# Fitting a minibinder to a charged face of pyrroline-5-carboxylate reductase

A surface crowded with arginine, lysine and glutamine poses an awkward chemical problem. These side chains are flexible and well hydrated, with polar tips on hydrocarbon stems, so a binder has to repay the cost of holding them still and displacing their water. An 86-residue helical minibinder faced such a site on pyrroline-5-carboxylate reductase from Pseudomonadota, an enzyme of proline biosynthesis.

Target sequence: MKICFLGCGNIAQAIIDGLLNDGIQPSNIGCIERNEQRVRSLKKQDLQIVELENLASLNFDLIVLAVKPKDALSAEQSIFKHAPKAIILSVVAGIGLEKYSQPKSIIRAMPNTACAFRKGVTALYALDQNSEAFIKANSLFRKIGHVLTLQNEDEMHRFTSIIGSGQAFLFQVLNTYLEELKNISSTDQAATRLMFQDFISSLSDSFSQDSNFESLINKIKSPGGTTQAGLESLQNNNLDKILQDAFQAAEDRSIEISNEQ

Starting binder: GRSQEEKKAEYEDFKKQYKKQKPKFLENFKEEAKAHPELSKKQLEKEFDRPEDQFLNSLMDQYEDLDDYLEENPEANKEFEELISQ

Predicted structure:
């Protein structure tokens, strides 16, 4: 599969890193990028720097549109001007399919940066989800993580809230754990980082053995114990509602941003 | 689009954040290097090169018009290149 990235910002680079780690040949990845520093970085990865006017002659299977939202429509027009038969995989946030000039030639994806570690979670949407183009896009993201195929485009807002913004909510919670641990004693920074890294990764290991969080919690808590007291405090302060309200606020903001485009 | 003054304000903020955050990035990398004494100098340089590019790309990506401003303003781009080259 030959893939060209138009715009090589943070999310584009995460996808590229995941594909390289999965074993794609660097010569099968093209990049259209104007920033000299990004071009130097891409060349270090042995990626092909592509000029927009050469798209038709290079026969890419997918063109990943990864520009800023303000540039998405003009970039679409430029792609089709030079490659009228192109299939665009848009990772641009906030631009619905109906805003593009050729929505049937566009697959919309919302990946996350965990694609770089081949642990991505990507929402996909297209008008025709049985097309060869959609199958190619699905195959791409299944190499670098998991795919959630959306039934309708509006589900992107809720997905963005949970997987996109929700990662930051977890980092905020985890930072509270880290700061509390630092208050116990002073250790060198490298040892603390490794200790906390293993603490975090063990949560994933536990989940892989038992996906029932009530069961995992019950293995830790004892009747009348410290864990039970702490969990009761969280429940009494409506932890679930606090998180649901945060998801709703992020979703509402995603909707607002989409309407501003 | 934004005016040149608005784009310049983004570039000035980028410089401020880069100067603020780069020392913390370097400190964290030095601590990670201490945790891996088995790695050679060459292996450490290879490991540092990619995270440094990722740090810079992630920071630049937070600015809507930074790429436009640098492309449109060769003096600013020269200053940018000097700043990031150490």
């Amino acid at each position: 599969m030959k893939i060209c990235f138009l715009g090589c910002g943070n999310i584009a680079q995460a996808i590229i890193d995941g594909l390289l780690n999965d074993g794609i040949q660097p010569s099968n990845i093209g990049c259209i990028e104007r920033n000299e520093q990004r071009v130097r970085s891409l060349k270090k990865q042995d990626l092909q720097i592509v000029e927009l006017e050469n798209l038709a002659s290079l026969n890419f299977d997918l063109i990943v549109l990864a520009v800023k939202p303000k540039d998405a429509l003009s970039a679409e027009q430029s792609i089709f001007k030079h490659a009228p038969k192109a299939i665009i995989l848009s990772v641009v946030a906030g631009i619905g399919l109906e805003k593009y000039s050729q929505p049937k030639s566009i697959i919309r994806a919302m990946p996350n940066t965990a694609c770089a570690f081949r642990k991505g979670v990507t929402a996909l949407y297209a008008l025709d989800q049985n097309s060869e183009a959609f199958i190619k896009a699905n195959s791409l993201f299944r190499k670098i993580g998991h795919v959630l195929t959306l039934q309708n485009e509006d589900e992107m807002h809720r997905f963005t809230s949970i997987i996109g913004s929700g990662q930051a909510f977890l980092f905020q919670v985890l930072n509270t754990y880290l700061e509390e641990l630092k208050n116990i004693s002073s250790t060198d920074q490298a040892a603390t980082r490794l200790m906390f890294q293993d603490f975090i990764s063990s949560l994933s290991d536990s989940f892989s053995q038992d996906s029932n969080f009530e069961s995992l919690i019950n293995k830790i808590k004892s009747p009348g114990g410290t864990t039970q007291a702490g969990l009761e405090s969280l429940q009494n302060n409506n932890l679930d509602k606090i998180l649901q309200d945060a998801f709703q606020a992020a979703e509402d903001r995603s909707i607002e941003i989409s309407n501003e485009q | 689009g934004r005016s040149q003054e608005e784009k310049k304000a983004e570039y000035e903020d980028f410089k401020k954040q880069y100067k603020k955050q780069k020392p913390k990035f370097l400190e964290n990398f030095k601590e990670e290097a201490k945790a891996h004494p088995e790695l050679s100098k060459k292996q450490l340089e290879k490991e540092f090169d990619r995270p440094e590019d990722q740090f810079l790309n992630s920071l630049m990506d937070q600015y809507e018009d930074l790429d436009d401003y640098l492309e449109e303003n060769p003096e600013a781009n020269k200053e940018f290149e000097e700043l990031i080259s150490q």

All structures and verdicts here came from computation, with nothing measured at the bench. A script made each design by editing the incumbent, the best binder up to that point. Residues belong to the binder unless marked as the target's.

## The central helix and its surroundings

The first design combined p.Ser58Met and p.Phe80Ala. Ser58, on helix 2, had grazed target Asn10, and Phe80 had grazed target Gln37. Predicted binding was reduced. Met58 added no closer contact, Ala80 touched nothing on the target, and Asp53 lost its hydrogen bond to target Ser41. Removing the ring may have loosened local packing, though neither edit was tested alone.

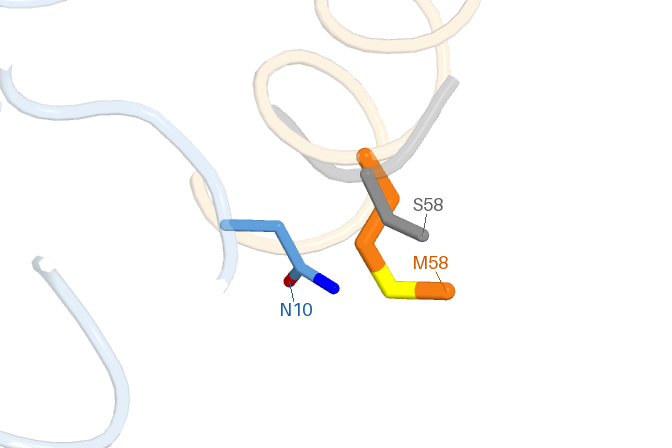
The p.Ser58Met edit beside target Asn10, with the old side chain gray, the new one orange and the target blue. Only one of the repeated predictions is pictured each time, with dashes for its possible hydrogen bonds; the description keeps to bonds found in a majority of the models.

Next came p.Asn28Thr, p.Asp49Glu, p.Gln54His and p.Glu64Asp, whose original residues had met target Gln189, Lys44, Asp17 and Lys70, respectively. Predicted binding was essentially unchanged, so the starting binder stayed. His54 preserved the hydrogen bond to target Asp17, while Thr28 and Glu49 disengaged and Asp64 made only glancing contact. The lost interactions seemed dispensable.

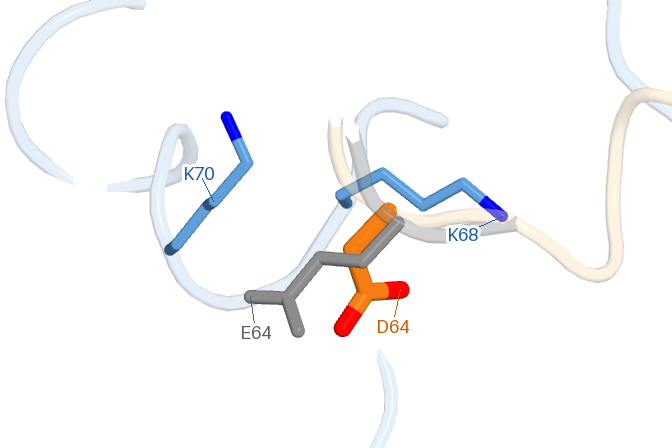
The p.Glu64Asp edit with target Lys68 and Lys70.

The edits p.His36Tyr and p.Glu52Tyr replaced residues that had no lasting contact with the target. The calculation had no clear preference, and neither edit was kept. Both tyrosines also failed to engage the target.

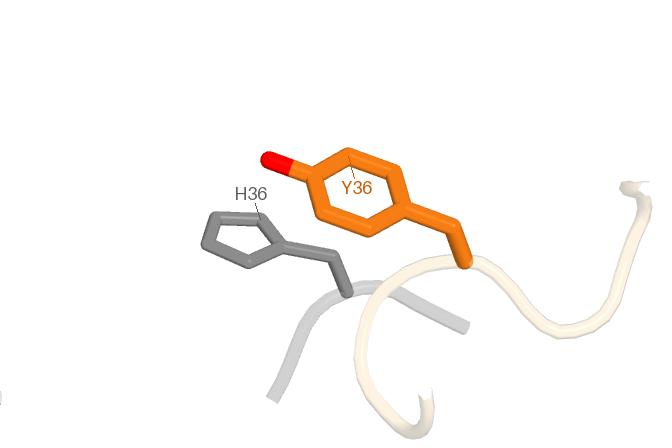
The p.His36Tyr edit, with no target residue near enough to draw.

## The flanking helices

Another design paired p.Glu32Tyr with p.Gln54Leu. Glu32, on helix 1, had formed a salt bridge with target Arg193, and Gln54 a hydrogen bond with target Asp17. It came out ahead in the prediction and became the incumbent. Tyr32 lay against target Arg193, while Leu54 only brushed target Gln13 and Asp17. An aromatic face may suit arginine better than an exposed ion pair does, but the edits shared the credit.

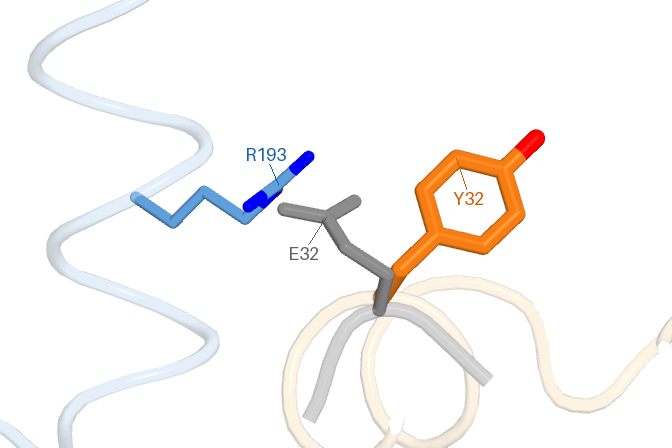
The p.Glu32Tyr edit beside target Arg193.

Then came p.Glu10Gln, outside the interface, and p.Glu81Met, on helix 4. Glu81 had paired with target Arg40 while sitting near the negative target Glu36. Predicted binding improved, and both edits were carried forward. Met81 rested against target Glu36, Gln37 and Arg40, and Asn77 gained a hydrogen bond to target Glu36. A neutral chain plausibly relieved repulsion while still covering this patch of mixed charge.

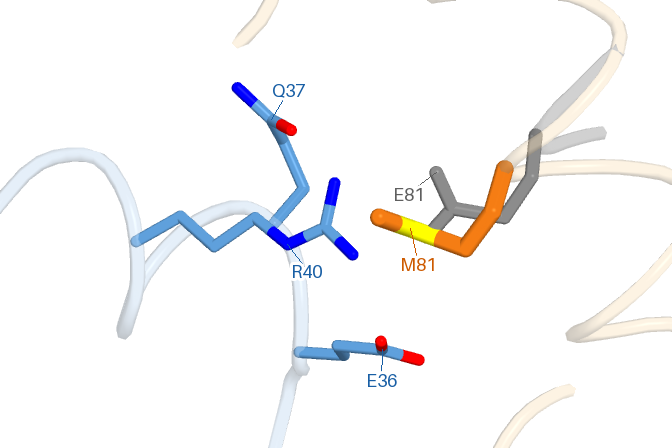
The p.Glu81Met edit among target Glu36, Gln37 and Arg40.

The following design carried p.His36Tyr, p.Pro51Ala, p.Ile84Val and p.Ser85Thr. Of the old residues, only Ile84 had a steady partner, target Gln37. The calculation favored the set, and it was adopted. Val84 kept that contact, and this time Tyr36 leaned on target Leu194 and hydrogen-bonded to target Gln197. Since Tyr36 had brought no evident gain earlier, removing proline from helix 2 may also have mattered.

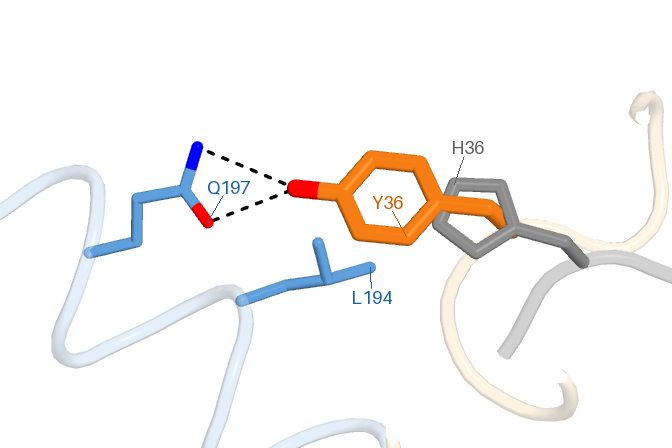
The p.His36Tyr edit with target Leu194 and Gln197.

## Charge pairs across the middle

One design joined p.Arg50Lys, p.Asp61Ala and p.Asp67Asn. The original residues had formed salt bridges with target Asp17, Lys68 and Arg38, respectively. Predicted binding was sharply reduced. The binder could not be placed reliably, so its new contacts were unknown. Stripping negative charge from opposite a basic patch was a likely cause, though the lysine could have contributed.

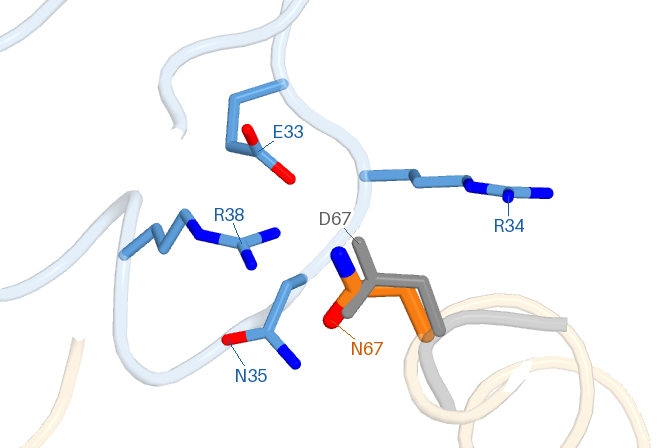
The p.Asp67Asn edit, laid onto the earlier design's pose, near target Glu33, Arg34, Asn35 and Arg38.

## Helix 1 and the adjoining loop

The next edits were p.Tyr32Phe, p.Tyr36His, p.Leu39Lys and p.Leu54Asn. Tyr32 had covered target Arg193, Tyr36 had met target Leu194 and Gln197, and the leucines had made little or no contact. The design came out about level in the prediction and was set aside. Phe32 still covered the arginine, while His36 lost touch with the target. Apparently neither the hydroxyl of Tyr32 nor the contacts of Tyr36 were essential.

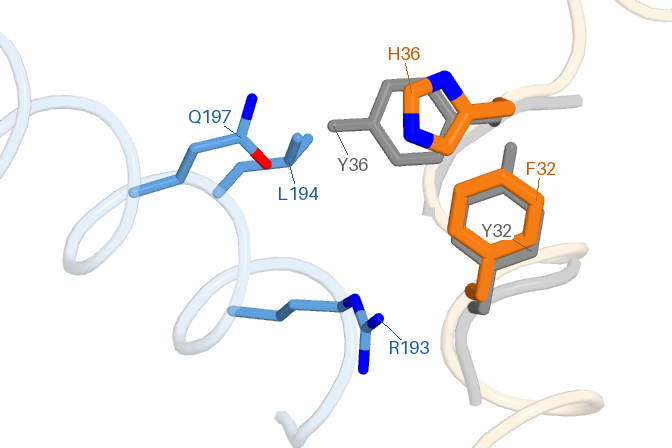
The p.Tyr36His and p.Tyr32Phe edits with target Arg193, Leu194 and Gln197.

A further design brought p.Glu31Ile, p.Leu56Ala and p.Glu82Lys. Glu31 had skimmed target Gln189, Ala190 and Arg193, Leu56 had rested on target Gln37, and Glu82 had no partner. Predicted binding improved, making this the incumbent. Ile31 settled against target Gln189 and Arg193, probably suiting their hydrocarbon stems. Ala56 withdrew from the target, perhaps making room for its neighbors: Asp53 and Asn57 now hydrogen-bonded to target Gln37, and Asp53 also paired with target Arg40.

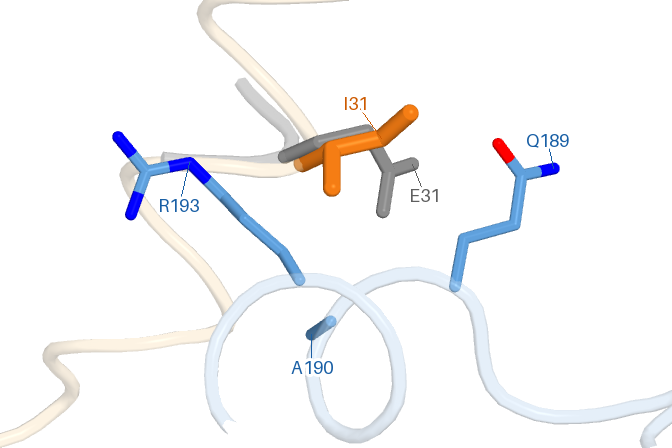
The p.Glu31Ile edit beside target Gln189, Ala190 and Arg193.

## Helices 2 to 4 and a nearby loop

The edits p.Asp53Thr, p.Asn77Arg and p.Thr85Gln arrived together. Asp53 had bridged target Arg40 and Lys44 and touched target Gln37 and Ser41, while Asn77 had bonded to target Glu36 and Thr85 had leaned on target Arg40. The calculation strongly disfavored the design. Thr53 retained only target Ser41, Arg77 met target Glu36 without a salt bridge, and Gln85 made faint contact. Losing the carboxylate between basic side chains was the likeliest cost.

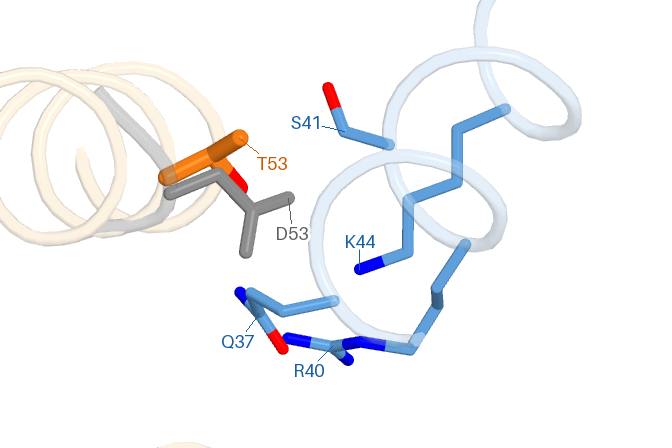
The p.Asp53Thr edit with target Gln37, Arg40, Ser41 and Lys44.

Next were p.Met60Tyr, p.Asp61Trp, p.Glu64Asp and p.Asp68Gln. Met60 had lain across target Asn35, Gln37 and Arg38, and Glu64 against target Lys70. Salt bridges had tied Asp61 to target Lys68, and Asp68 to target Arg34 and Lys70. This design fell far behind in the prediction. Both new rings found contacts and Asp64 paired with target Lys68, but Gln68 disengaged. Extra packing seemingly could not replace well-placed charges.

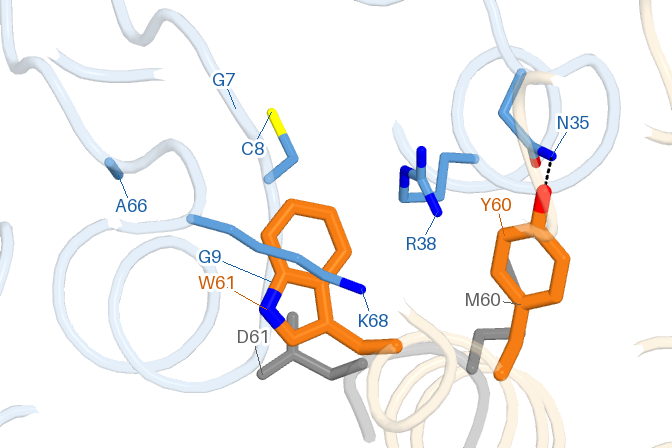
The p.Asp61Trp and p.Met60Tyr edits amid target residues including Cys8, Gly9, Asn35, Arg38 and Lys68.

With p.Leu39Lys and p.Lys82Ala, neither outgoing residue had a steady target partner. Predicted binding held roughly steady, and the incumbent remained. The replacements made no contact either, suggesting that the positive charge of Lys82 had not driven the earlier gain.

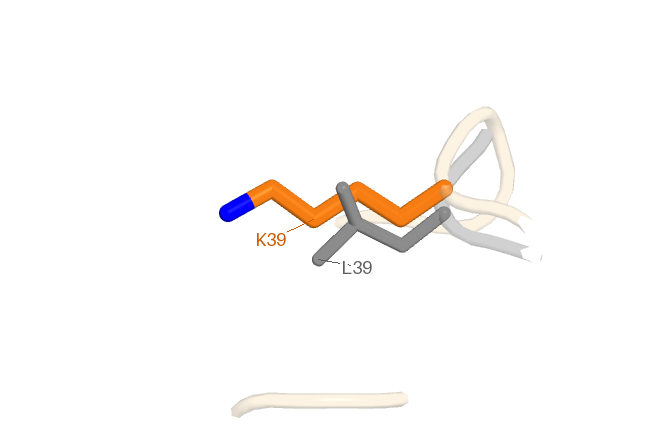
The p.Leu39Lys edit, with no target residue within drawing range.

Another pair was p.Asp61Arg and p.Asp67Glu. Asp61 had held target Lys68 and touched target Asn10, while Asp67 had bonded to target Asn35 and Arg38. Predicted binding was greatly reduced. Arg61 kept only target Asn10, and Glu67 preserved its salt bridge but lost target Asn35. A positive charge facing lysine probably hurt, consistent with the other designs lacking Asp61, although each carried additional edits.

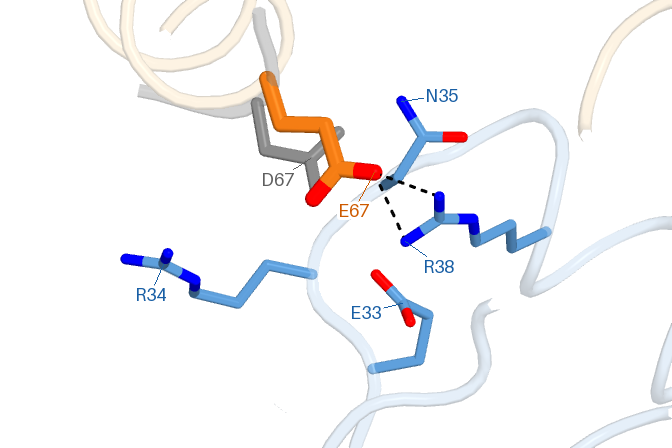
The p.Asp67Glu edit near target Glu33, Arg34, Asn35 and Arg38.

Then came p.Tyr32Glu, p.Asp53Leu, p.Ser58Asn and p.Glu64Asp. Tyr32, Ser58 and Glu64 had met target Arg193, Asn10 and Lys70, respectively, and Asp53 had spanned target Arg40 and Lys44. The design was heavily disfavored by the calculation. Glu32 regained its salt bridge, and Asn58 and Asp64 stayed engaged, but Leu53 touched only target Ser41. Like threonine, leucine offered no charge, which may explain the drop along with the lost ring at position 32.

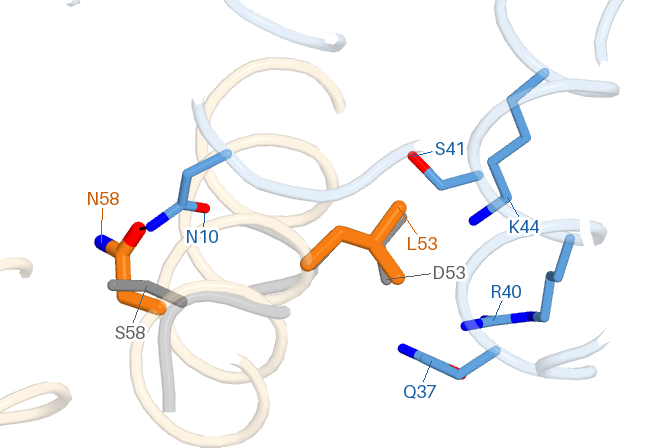
The p.Asp53Leu and p.Ser58Asn edits with target Asn10, Gln37, Arg40, Ser41 and Lys44.

The edits p.Asn57Phe, p.Asn77Phe, p.Met81Glu and p.Val84Ile surrounded target Glu36 and Gln37, where the asparagines had supplied hydrogen bonds and the others packing. The design came out behind in the prediction. Phe57 pressed against target Gln37, Arg38 and Ser41, Phe77 hardly engaged, Glu81 paired with target Arg40, and Ile84 stayed on target Gln37. Asp53 and Met60 both lost that glutamine, so the added bulk may have disturbed a polar network.

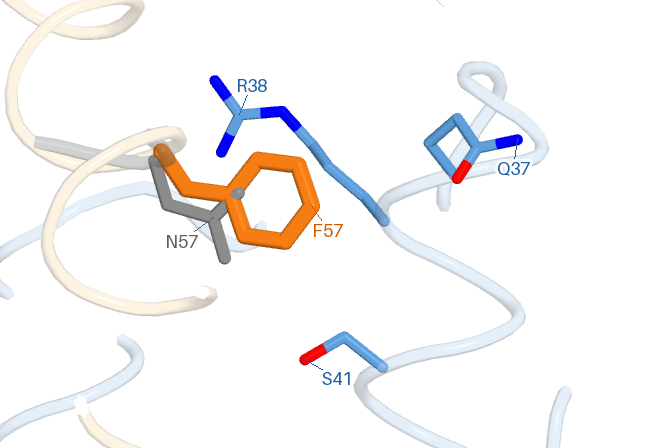
The p.Asn57Phe edit beside target Gln37, Arg38 and Ser41.

## What this surface asked of a binder

The best design overall carried p.Glu10Gln, p.Glu31Ile, p.Glu32Tyr, p.His36Tyr, p.Pro51Ala, p.Gln54Leu, p.Leu56Ala, p.Glu81Met, p.Glu82Lys, p.Ile84Val and p.Ser85Thr. It came out far ahead of the start in the prediction, with a confidently modelled interface.

Final binder: GRSQEEKKAQYEDFKKQYKKQKPKFLENFKIYAKAYPELSKKQLEKEFDRAEDLFANSLMDQYEDLDDYLEENPEANKEFMKLVTQ

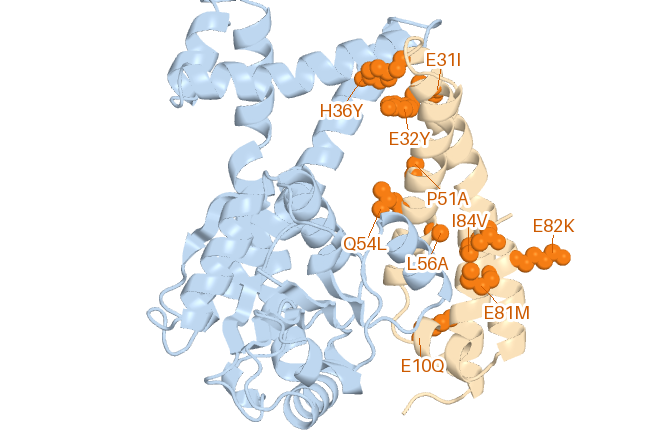
The final complex, with the target pale blue, the binder pale orange and side chains that differ from the start as orange spheres.

The predictions favored an acidic center: Asp53 between target Arg40 and Lys44, Asp61 at target Lys68, Asp67 at target Arg38, and Asp68 at target Arg34 and Lys70. Small polar side chains at positions 57 and 77 suited target Gln37 and Glu36. On the flanks they favored uncharged packing, with isoleucine at 31 and an aromatic ring at 32 against target Arg193, and methionine at 81 beside target Glu36. Positions 36, 39, 54 and 82 appeared tolerant.

Because edits always came in groups, these assignments remained inferences. The clearest thing to avoid was replacing Asp53 or Asp61, since every design that did so fell far behind in the prediction, even when it gained other contacts.